# Editing a nanobody against a gamma-glutamylcyclotransferase family protein

The target was a gamma-glutamylcyclotransferase family protein from Betaproteobacteria, and the binder was a 114-residue nanobody. Every structure and binding outcome here was computed, and none was measured in an experiment.

Target sequence: MPNLVFVFGTLKEGFPNFTTNKGVRVGGTFMTVERYPLYLVGERFTPWLVDAAGEGEQVVGQVFEVDEPALAAMDALERITEPDGYRRVTLEVETLGDAQRTTLGVQVYIKPREQLTPTEVRLGPLQEYTLEHAKLYRRRSL

Starting nanobody: DVQLQESGGGLVQAGGSLRLSCAASGSISSFLAIGWWRQAPGKEREFVARIFRDGTTQLADSVKGRFTISIDSAENTLALQMNRLKPEDTAVYYCFAILRRNYWGQGTQVTVSS

Predicted structure:
């Protein structure tokens, strides 16, 4: 049973970590129904969607259908079992640029609000993580 | 909730053709997407084909050129025309739809004998 996963950052098609995303893209572009803060955080300029609904912007991203092996690979990348990792939660997104707005329940990788140190915010709140933003992104050093 | 019912599965010789149908309880024109996944014995479900609300289609590489997906709006049905079938196409074929979430049919068996 494939899951619907919303990606807003480096897992997007054409972005630095897309090679880990083995999903099948649901066509078009989506945005979160609620507002959330999207920041570039820390020395690696990591895109964080923060679990603070009602703050920030409606965040633009992509939706993928992912099977269990693909979901496990994404969970590992996002380090969902680590104290400083993301958490996979459910939220609603809606179609963007479509004449008929349609909402869709999806899973997303979000950061608990308490992980955010305000002085580590380098940019944001953003509505969309762009390729220009991705030029700043650095993978973890070994 | 959306109800999906597949039909048209069966046994066919390699090189043959089958046409699958999927009847939907809701208007197909309102779905974001409707399509097909398949599951062979002992394997994960794999994507086959889908059609989006704007009419564009997506097919898995393994079926491009052999399978065609279409909607009959008057009958409110989805069809999958499968040509030049191979034993590797043997699977249960599931209709699926995306509206507010994923919806799945019960599946129809396709068996391609060599």
């Amino acid at each position: 049973m494939p899951n619907l996963v919303f990606v807003f950052g480096t897992l997007k098609e054409g972005f630095p970590n897309f090679t880990t995303n083995k999903g099948v893209r649901v066509g078009g572009t989506f945005m979160t129904v609620e507002r959330y803060p999207l920041y570039l955080v820390g020395e690696r300029f990591t895109p964080w969607l923060v679990d603070a609904a009602g703050e920030g912007e409606q965040v633009v991203g992509q939706v993928f259908e992912v099977d269990e092996p693909a979901l496990a690979a994404m969970d590992a990348l996002e380090r969902i079992t680590e104290p400083d990792g993301y958490r996979r939660v459910t939220l609603e997104v809606e179609t963007l640029g479509d004449a008929q707005r349609t909402t869709l329940g999806v899973q997303v990788y979000i950061k608990p609000r308490e992980q955010l140190t305000p002085t580590e915010v380098r940019l944001g709140p953003l509505q969309e993580y762009t390729l220009e933003h991705a030029k700043l992104y650095r993978r973890r050093s070994l | 909730d959306v109800q999906l019912q597949e039909s048209g599965g069966g046994l066919v010789q390699a090189g043959g053709s089958l046409r699958l149908s999927c009847a939907a309880s809701g208007s197909i024109s309102s779905f974001l997407a409707i399509g097909w996944w398949r599951q062979a014995p002992g394997k994960e479900r794999e994507f086959v084909a889908r059609i989006f609300r704007d009419g564009t289609t997506q097919l898995a590489d393994s079926v491009k050129g052999r399978f065609t997906i279409s909607i009959d709006s008057a009958e409110n049905t989805l069809a999958l025309q499968m040509n030049r079938l191979k034993p590797e196409d043997t699977a249960v074929y599931y209709c699926f739809a995306i509206l507010r979430r994923n919806y799945w049919g019960q599946g129809t068996q396709v068996t391609v004998s060599s």

Residues are numbered sequentially along each chain, not by an antibody scheme.

The starting design sat across several target strands and their neighboring loops. CDR1 and CDR3 lay against the strands, around the target's Leu4, Glu65 and Leu104. CDR2 reached two target loops, one running from Val24 to Gly27 and the other carrying Asp98 and Gln100. Framework residues added contacts, including some with the target's N-terminus. This design served as the first lead.

## Trial 1: Leu32Asp

Leu32, in the binder's CDR1, rested against the target's Thr95, Thr102 and Leu104. In the model, Leu32Asp appeared to leave the binder much worse at binding. No reliable pose emerged, so new contacts could not be read. Placing a charge against leucine and threonine methyl groups probably costs hydration with little in return.

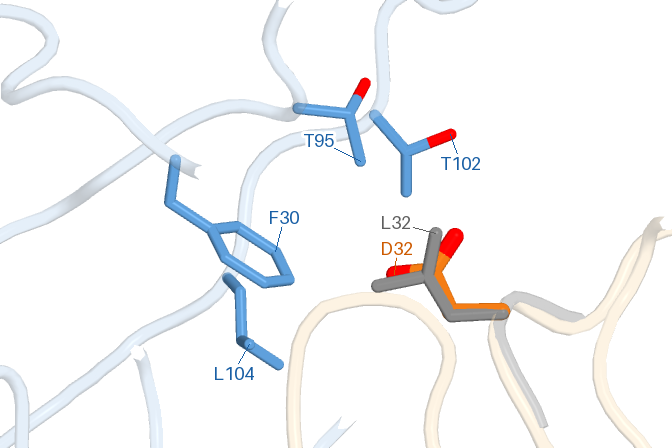
Leu32Asp overlaid on the lead's pose near target Phe30, Thr95, Thr102 and Leu104, with the old side chain gray, the new one orange and target residues blue. Dashes in these pictures mark polar contacts in a single prediction; the text goes by what most predictions agree on, which may be fewer bonds.

## Trial 2: Arg50Lys

Arg50, in CDR2, formed a salt bridge with the target's Glu65 and hydrogen-bonded to the backbone of Val24 and Arg25. With Arg50Lys, predicted binding deteriorated sharply, and the model could not place the binder with confidence. Lysine keeps the charge, but its single amine probably cannot span these partners as arginine's broad guanidinium group does.

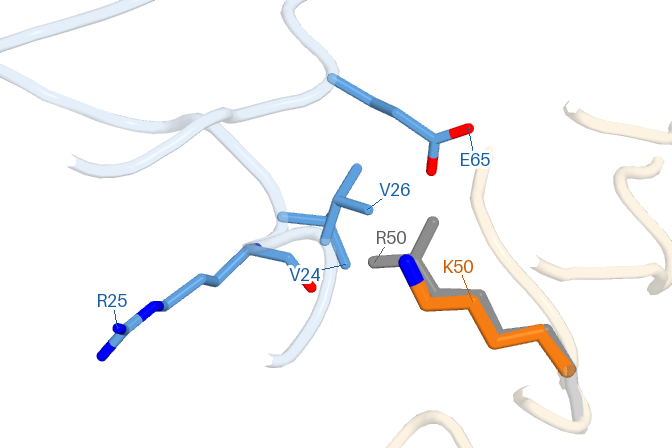
Arg50Lys overlaid on the lead's pose near target Val24, Arg25, Val26 and Glu65.

## Trial 3: Phe52Trp

Phe52, also in CDR2, lay on the target loop at Val26 and Gly27. Introduced into the current lead, Phe52Trp greatly loosened modelled binding and left the pose uncertain. Glycine lets a ring lie close to the backbone, and tryptophan's double ring may have been too wide for that fit.

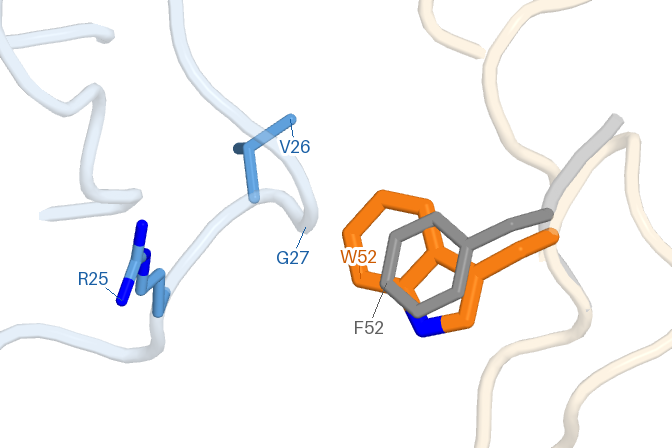
Phe52Trp beside target Arg25, Val26 and Gly27.

## Trial 4: Arg53Lys

The binder's Arg53, in CDR2, made a salt bridge with the target's Asp98. It also leaned on Gln100 and hydrogen-bonded to that residue's backbone and to Thr102. In predicted binding, Arg53Lys was a large step backward, with no dependable pose. As at position 50, charge alone seemed insufficient, perhaps because lysine is shorter and has fewer hydrogen-bond donors.

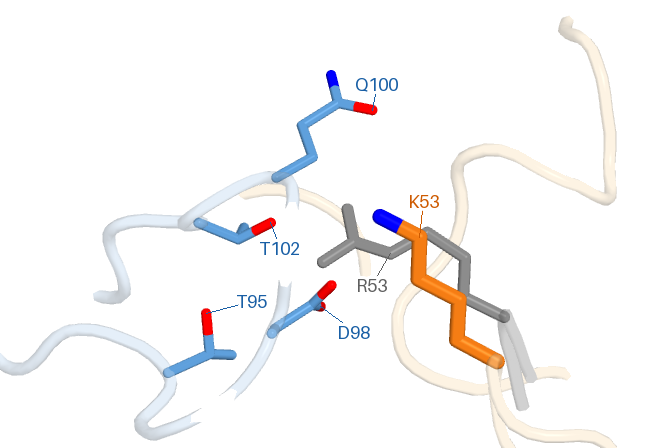
Arg53Lys beside target Thr95, Asp98, Gln100 and Thr102.

## Trial 5: Asn102Phe

The binder's Asn102, in CDR3, hydrogen-bonded to the backbone of the target's Pro2 and touched Leu4. After Asn102Phe, the binder was expected to show a large loss in affinity. The complex was too uncertain to interpret, but a rigid aromatic ring may have been too bulky beside the target's N-terminal strand.

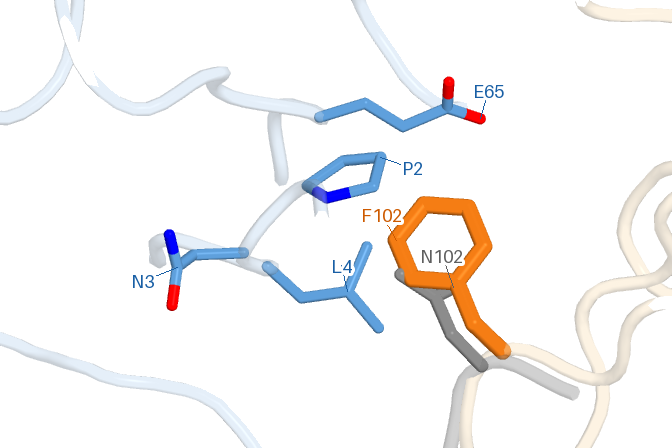
Asn102Phe beside target Pro2, Asn3, Leu4 and Glu65.

## Trial 6: Leu99Pro

Leu99, in CDR3, only grazed the target's Thr102, Thr103 and Leu104. The computed verdict on Leu99Pro was weaker binding, without a settled pose. Such light contacts do not explain the loss. Leucine may help shape CDR3 in a way that proline, with its restricted backbone, cannot.

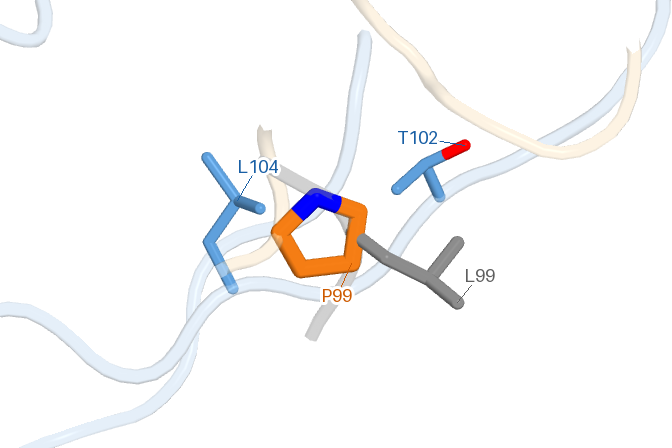
Leu99Pro beside target Thr102 and Leu104.

## Trial 7: Leu99Ala

The same lightly touching CDR3 leucine was next trimmed to alanine. Leu99Ala appeared to make the modelled binder far worse at binding, and its placement was unreliable. Since alanine fared even worse than proline, backbone restriction could not be the whole story. Leucine's bulk may support the loop itself.

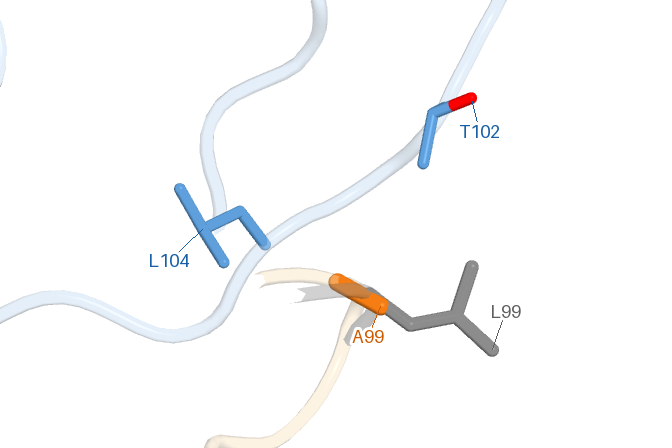
Leu99Ala overlaid on the lead's pose near target Thr102 and Leu104.

## Trial 8: Ile98Glu

The binder's Ile98, in CDR3, nestled among the target's Leu4, Val26, Glu65 and Leu104. For the Ile98Glu variant, predicted binding fell steeply, and no trustworthy complex was found. A carboxylate here would probably be both buried in a greasy patch and repelled by Glu65.

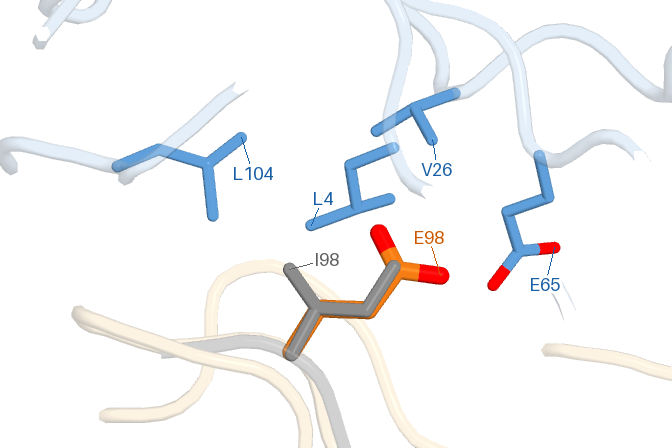
Ile98Glu overlaid on the lead's pose near target Leu4, Val26, Glu65 and Leu104.

## Trial 9: Asn102Asp

This edit swapped an amide for a carboxylate at the CDR3 position touching the target's Pro2 and Leu4. Asn102Asp loosened computed binding greatly and left the docking unresolved. The shape barely changed, which points to charge: aspartate probably sits poorly beside Leu4 and the target's nearby Glu65.

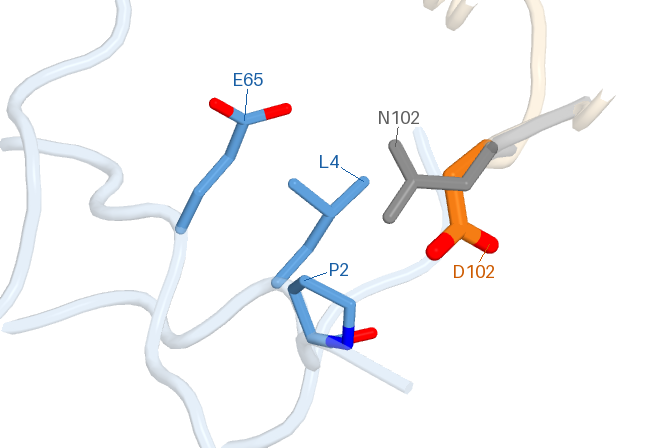
Asn102Asp beside target Pro2, Leu4 and Glu65.

## Trial 10: Arg101Ser

Arg101, in CDR3, made only glancing contact with the target's Leu4 and Leu104. Arg101Ser was a predicted step backward from the current lead, with no well-defined pose. The contacts offer no clear explanation, though the arginine may contribute through loop shape or overall charge.

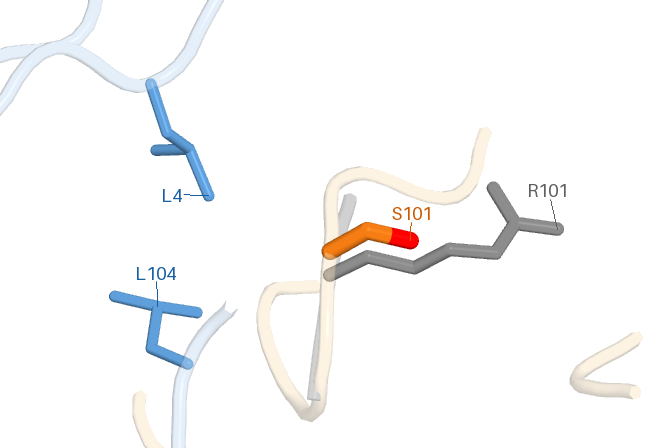
Arg101Ser beside target Leu4 and Leu104.

## Trial 11: Ile98Thr

Here threonine replaced the CDR3 isoleucine that sat among the target's Leu4, Val26, Glu65 and Leu104. After Ile98Thr, expected affinity dropped, though less than with glutamate, and the pose was doubtful. Threonine keeps the branched shape but is smaller and polar, so it probably covers the hydrophobic patch less well.

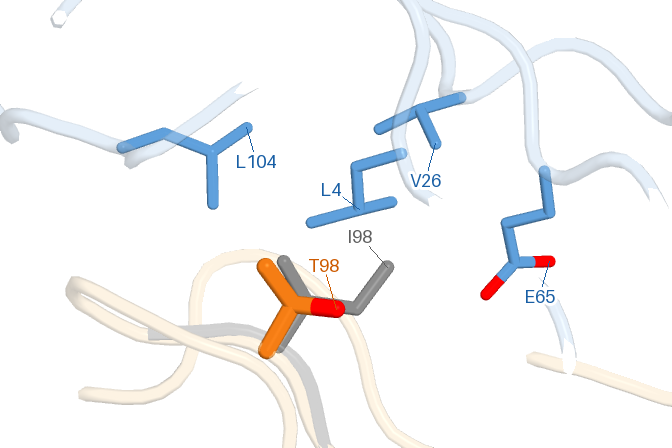
Ile98Thr overlaid on the lead's pose near target Leu4, Val26, Glu65 and Leu104.

## Trial 12: Arg100Phe

The binder's Arg100, in CDR3, formed a salt bridge with the target's Glu92, while its backbone hydrogen-bonded to that of Gly105. For Arg100Phe, modelled binding worsened, and no clear arrangement emerged. One possibility is that the bulky ring disturbed the close approach of the two backbones.

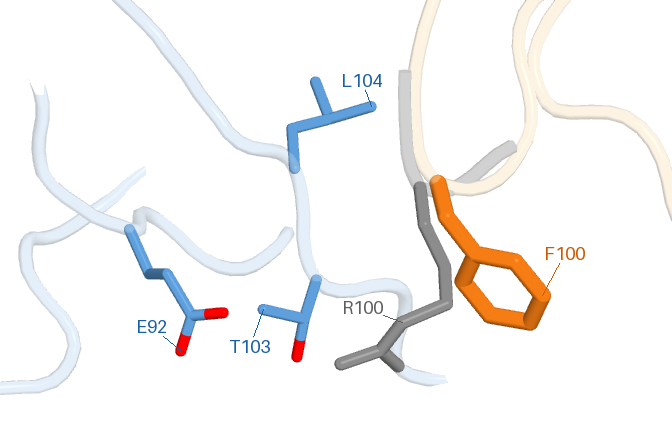
Arg100Phe beside target Glu92, Thr103 and Leu104.

## Trial 13: Ile98Asp

Aspartate next took the place of the binder's Ile98, against the target's Leu4, Val26, Glu65 and Leu104. Ile98Asp appeared to leave the binder worse at binding in the model, again without a credible pose. Like glutamate and threonine, it put a polar group where the target seems to favor hydrocarbon. Why it cost less than glutamate was unclear.

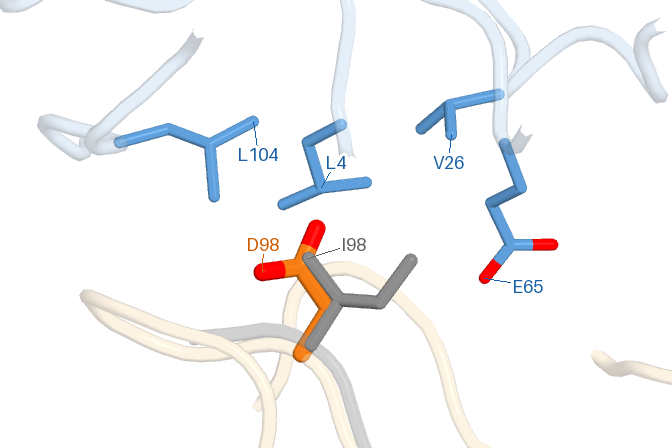
Ile98Asp overlaid on the lead's pose near target Leu4, Val26, Glu65 and Leu104.

## Trial 14: Arg50Thr

This edit put a short, neutral residue in place of the CDR2 arginine linking the target's Glu65 to the Val24 and Arg25 backbone. With Arg50Thr, predicted binding deteriorated severely, and the binder's position was uncertain. Threonine cannot form the salt bridge and probably falls short of the backbone partners too.

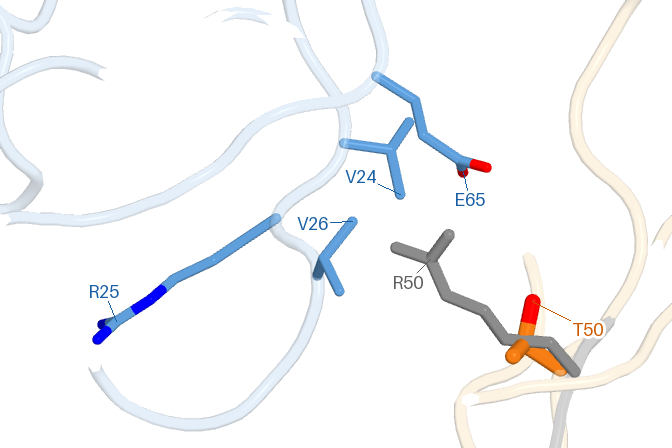
Arg50Thr overlaid on the lead's pose near target Val24, Arg25, Val26 and Glu65.

## Trial 15: Arg50Asn

Asparagine offered an amide for the same CDR2 site, facing the target's Val24, Arg25 and Glu65. Arg50Asn greatly weakened modelled binding and gave no convincing complex. Together with lysine and threonine, this suggested that the site needs arginine's combination of reach, charge and hydrogen-bond donors.

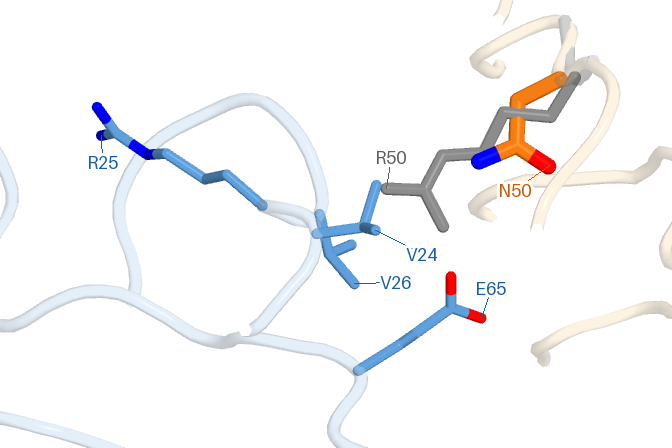
Arg50Asn overlaid on the lead's pose near target Val24, Arg25, Val26 and Glu65.

## Trial 16: Arg100Ser

Serine replaced the CDR3 arginine that paired with the target's Glu92 and made a backbone hydrogen bond to Gly105. In predicted binding, Arg100Ser was neither a clear gain nor a clear loss, so the starting design remained the current lead.

The salt bridge vanished, the backbone bond survived, and the binder's Trp37 picked up contact with the target's Val24. The salt bridge therefore looked dispensable, which suggests that phenylalanine's cost came from the ring it added.

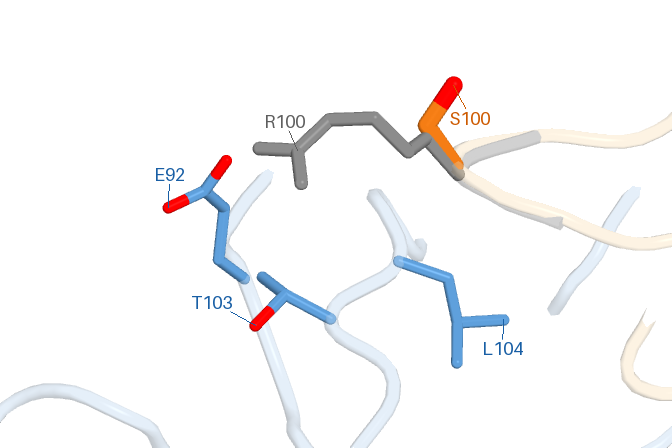
Arg100Ser beside target Glu92, Thr103 and Leu104.

## Trial 17: Phe52Tyr

This edit added a hydroxyl to the CDR2 ring lying on the target's Val26 and Gly27. After Phe52Tyr, the binder was expected to show a large gain in affinity, and the variant became the current lead.

Tyr52 stayed against Gly27 and hydrogen-bonded to its backbone, while giving up contact with Val26. Elsewhere, the binder's Trp37 gained contact with the target's Val24. Some packing was lost: binder Leu32 on target Thr102, Ile98 on Glu65, and Asn102 on Leu4. The new hydrogen bond probably anchored the ring without tryptophan's extra width.

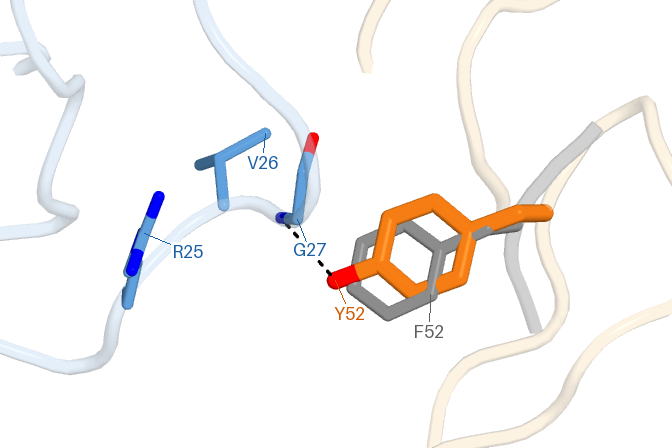
Phe52Tyr beside target Arg25, Val26 and Gly27.

## Trial 18: Asn102Ile

In the current lead, now carrying Tyr52, the binder's Asn102 still hydrogen-bonded to the backbone of the target's Pro2. The computed verdict on Asn102Ile was much improved binding, and the edit was kept.

Ile102 traded that bond for packing against the target's Asn3, Leu4 and Glu65. In the framework, Trp37 gained a hydrogen bond to Glu65, and Arg45 packed against the target's Asp67 and formed a salt bridge with it. An unfavorable approach between the binder's Glu44 and Asp67 also disappeared.

A branched hydrophobic side chain probably fits here better than a ring or a charge, and the framework's new contacts may have added to the gain. Phenylalanine and aspartate, however, were tried only without Tyr52.

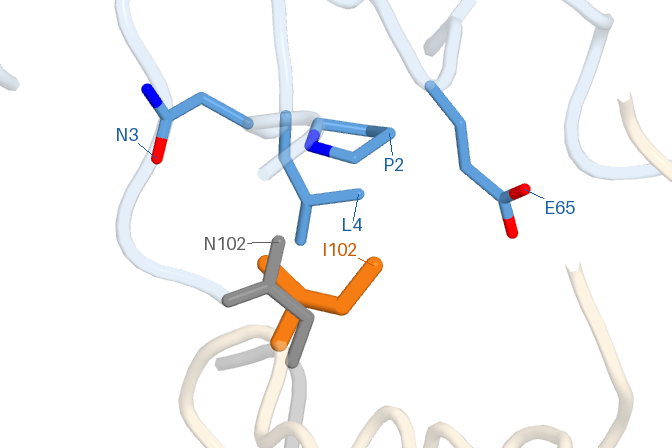
Asn102Ile beside target Pro2, Asn3, Leu4 and Glu65.

## The resulting design

The best design overall was Phe52Tyr + Asn102Ile. It was predicted to bind far better than the start, with a confidently modelled interface.

Final nanobody: DVQLQESGGGLVQAGGSLRLSCAASGSISSFLAIGWWRQAPGKEREFVARIYRDGTTQLADSVKGRFTISIDSAENTLALQMNRLKPEDTAVYYCFAILRRIYWGQGTQVTVSS

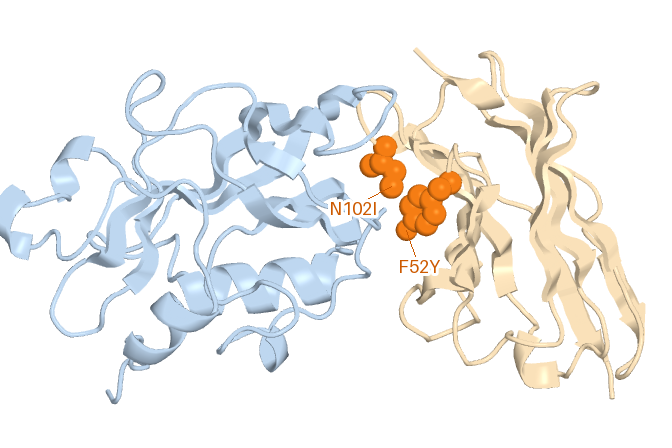
The final complex, with the target pale blue, the binder pale orange, and the side chains from Phe52Tyr and Asn102Ile as orange spheres.

## What this target wants from a binder

The predictions favor aliphatic side chains against the target's strands. The binder's Leu32 covers Phe30, Thr95 and Leu104, its Ile98 covers Leu4, Val26 and Leu104, and its Ile102 packs beside Asn3, Leu4 and Glu65.

In CDR2, they favor arginine at 50 for the target's Glu65 and Arg25 backbone, arginine at 53 for the Asp98 loop, and tyrosine at 52 for the Gly27 backbone. Binder position 100 seems to contribute mainly through its backbone, and accepts arginine or serine. The binder's Leu99 and Arg101 look worth keeping despite their sparse contacts. Framework residues Trp37, Arg45 and Trp104 extend the modelled interface but were never edited.

The predictions argue against acidic residues at binder positions 32, 98 and 102, and against threonine at 98. They also disfavor tryptophan at 52, phenylalanine at 100 or 102, and treating lysine as a stand-in for either CDR2 arginine.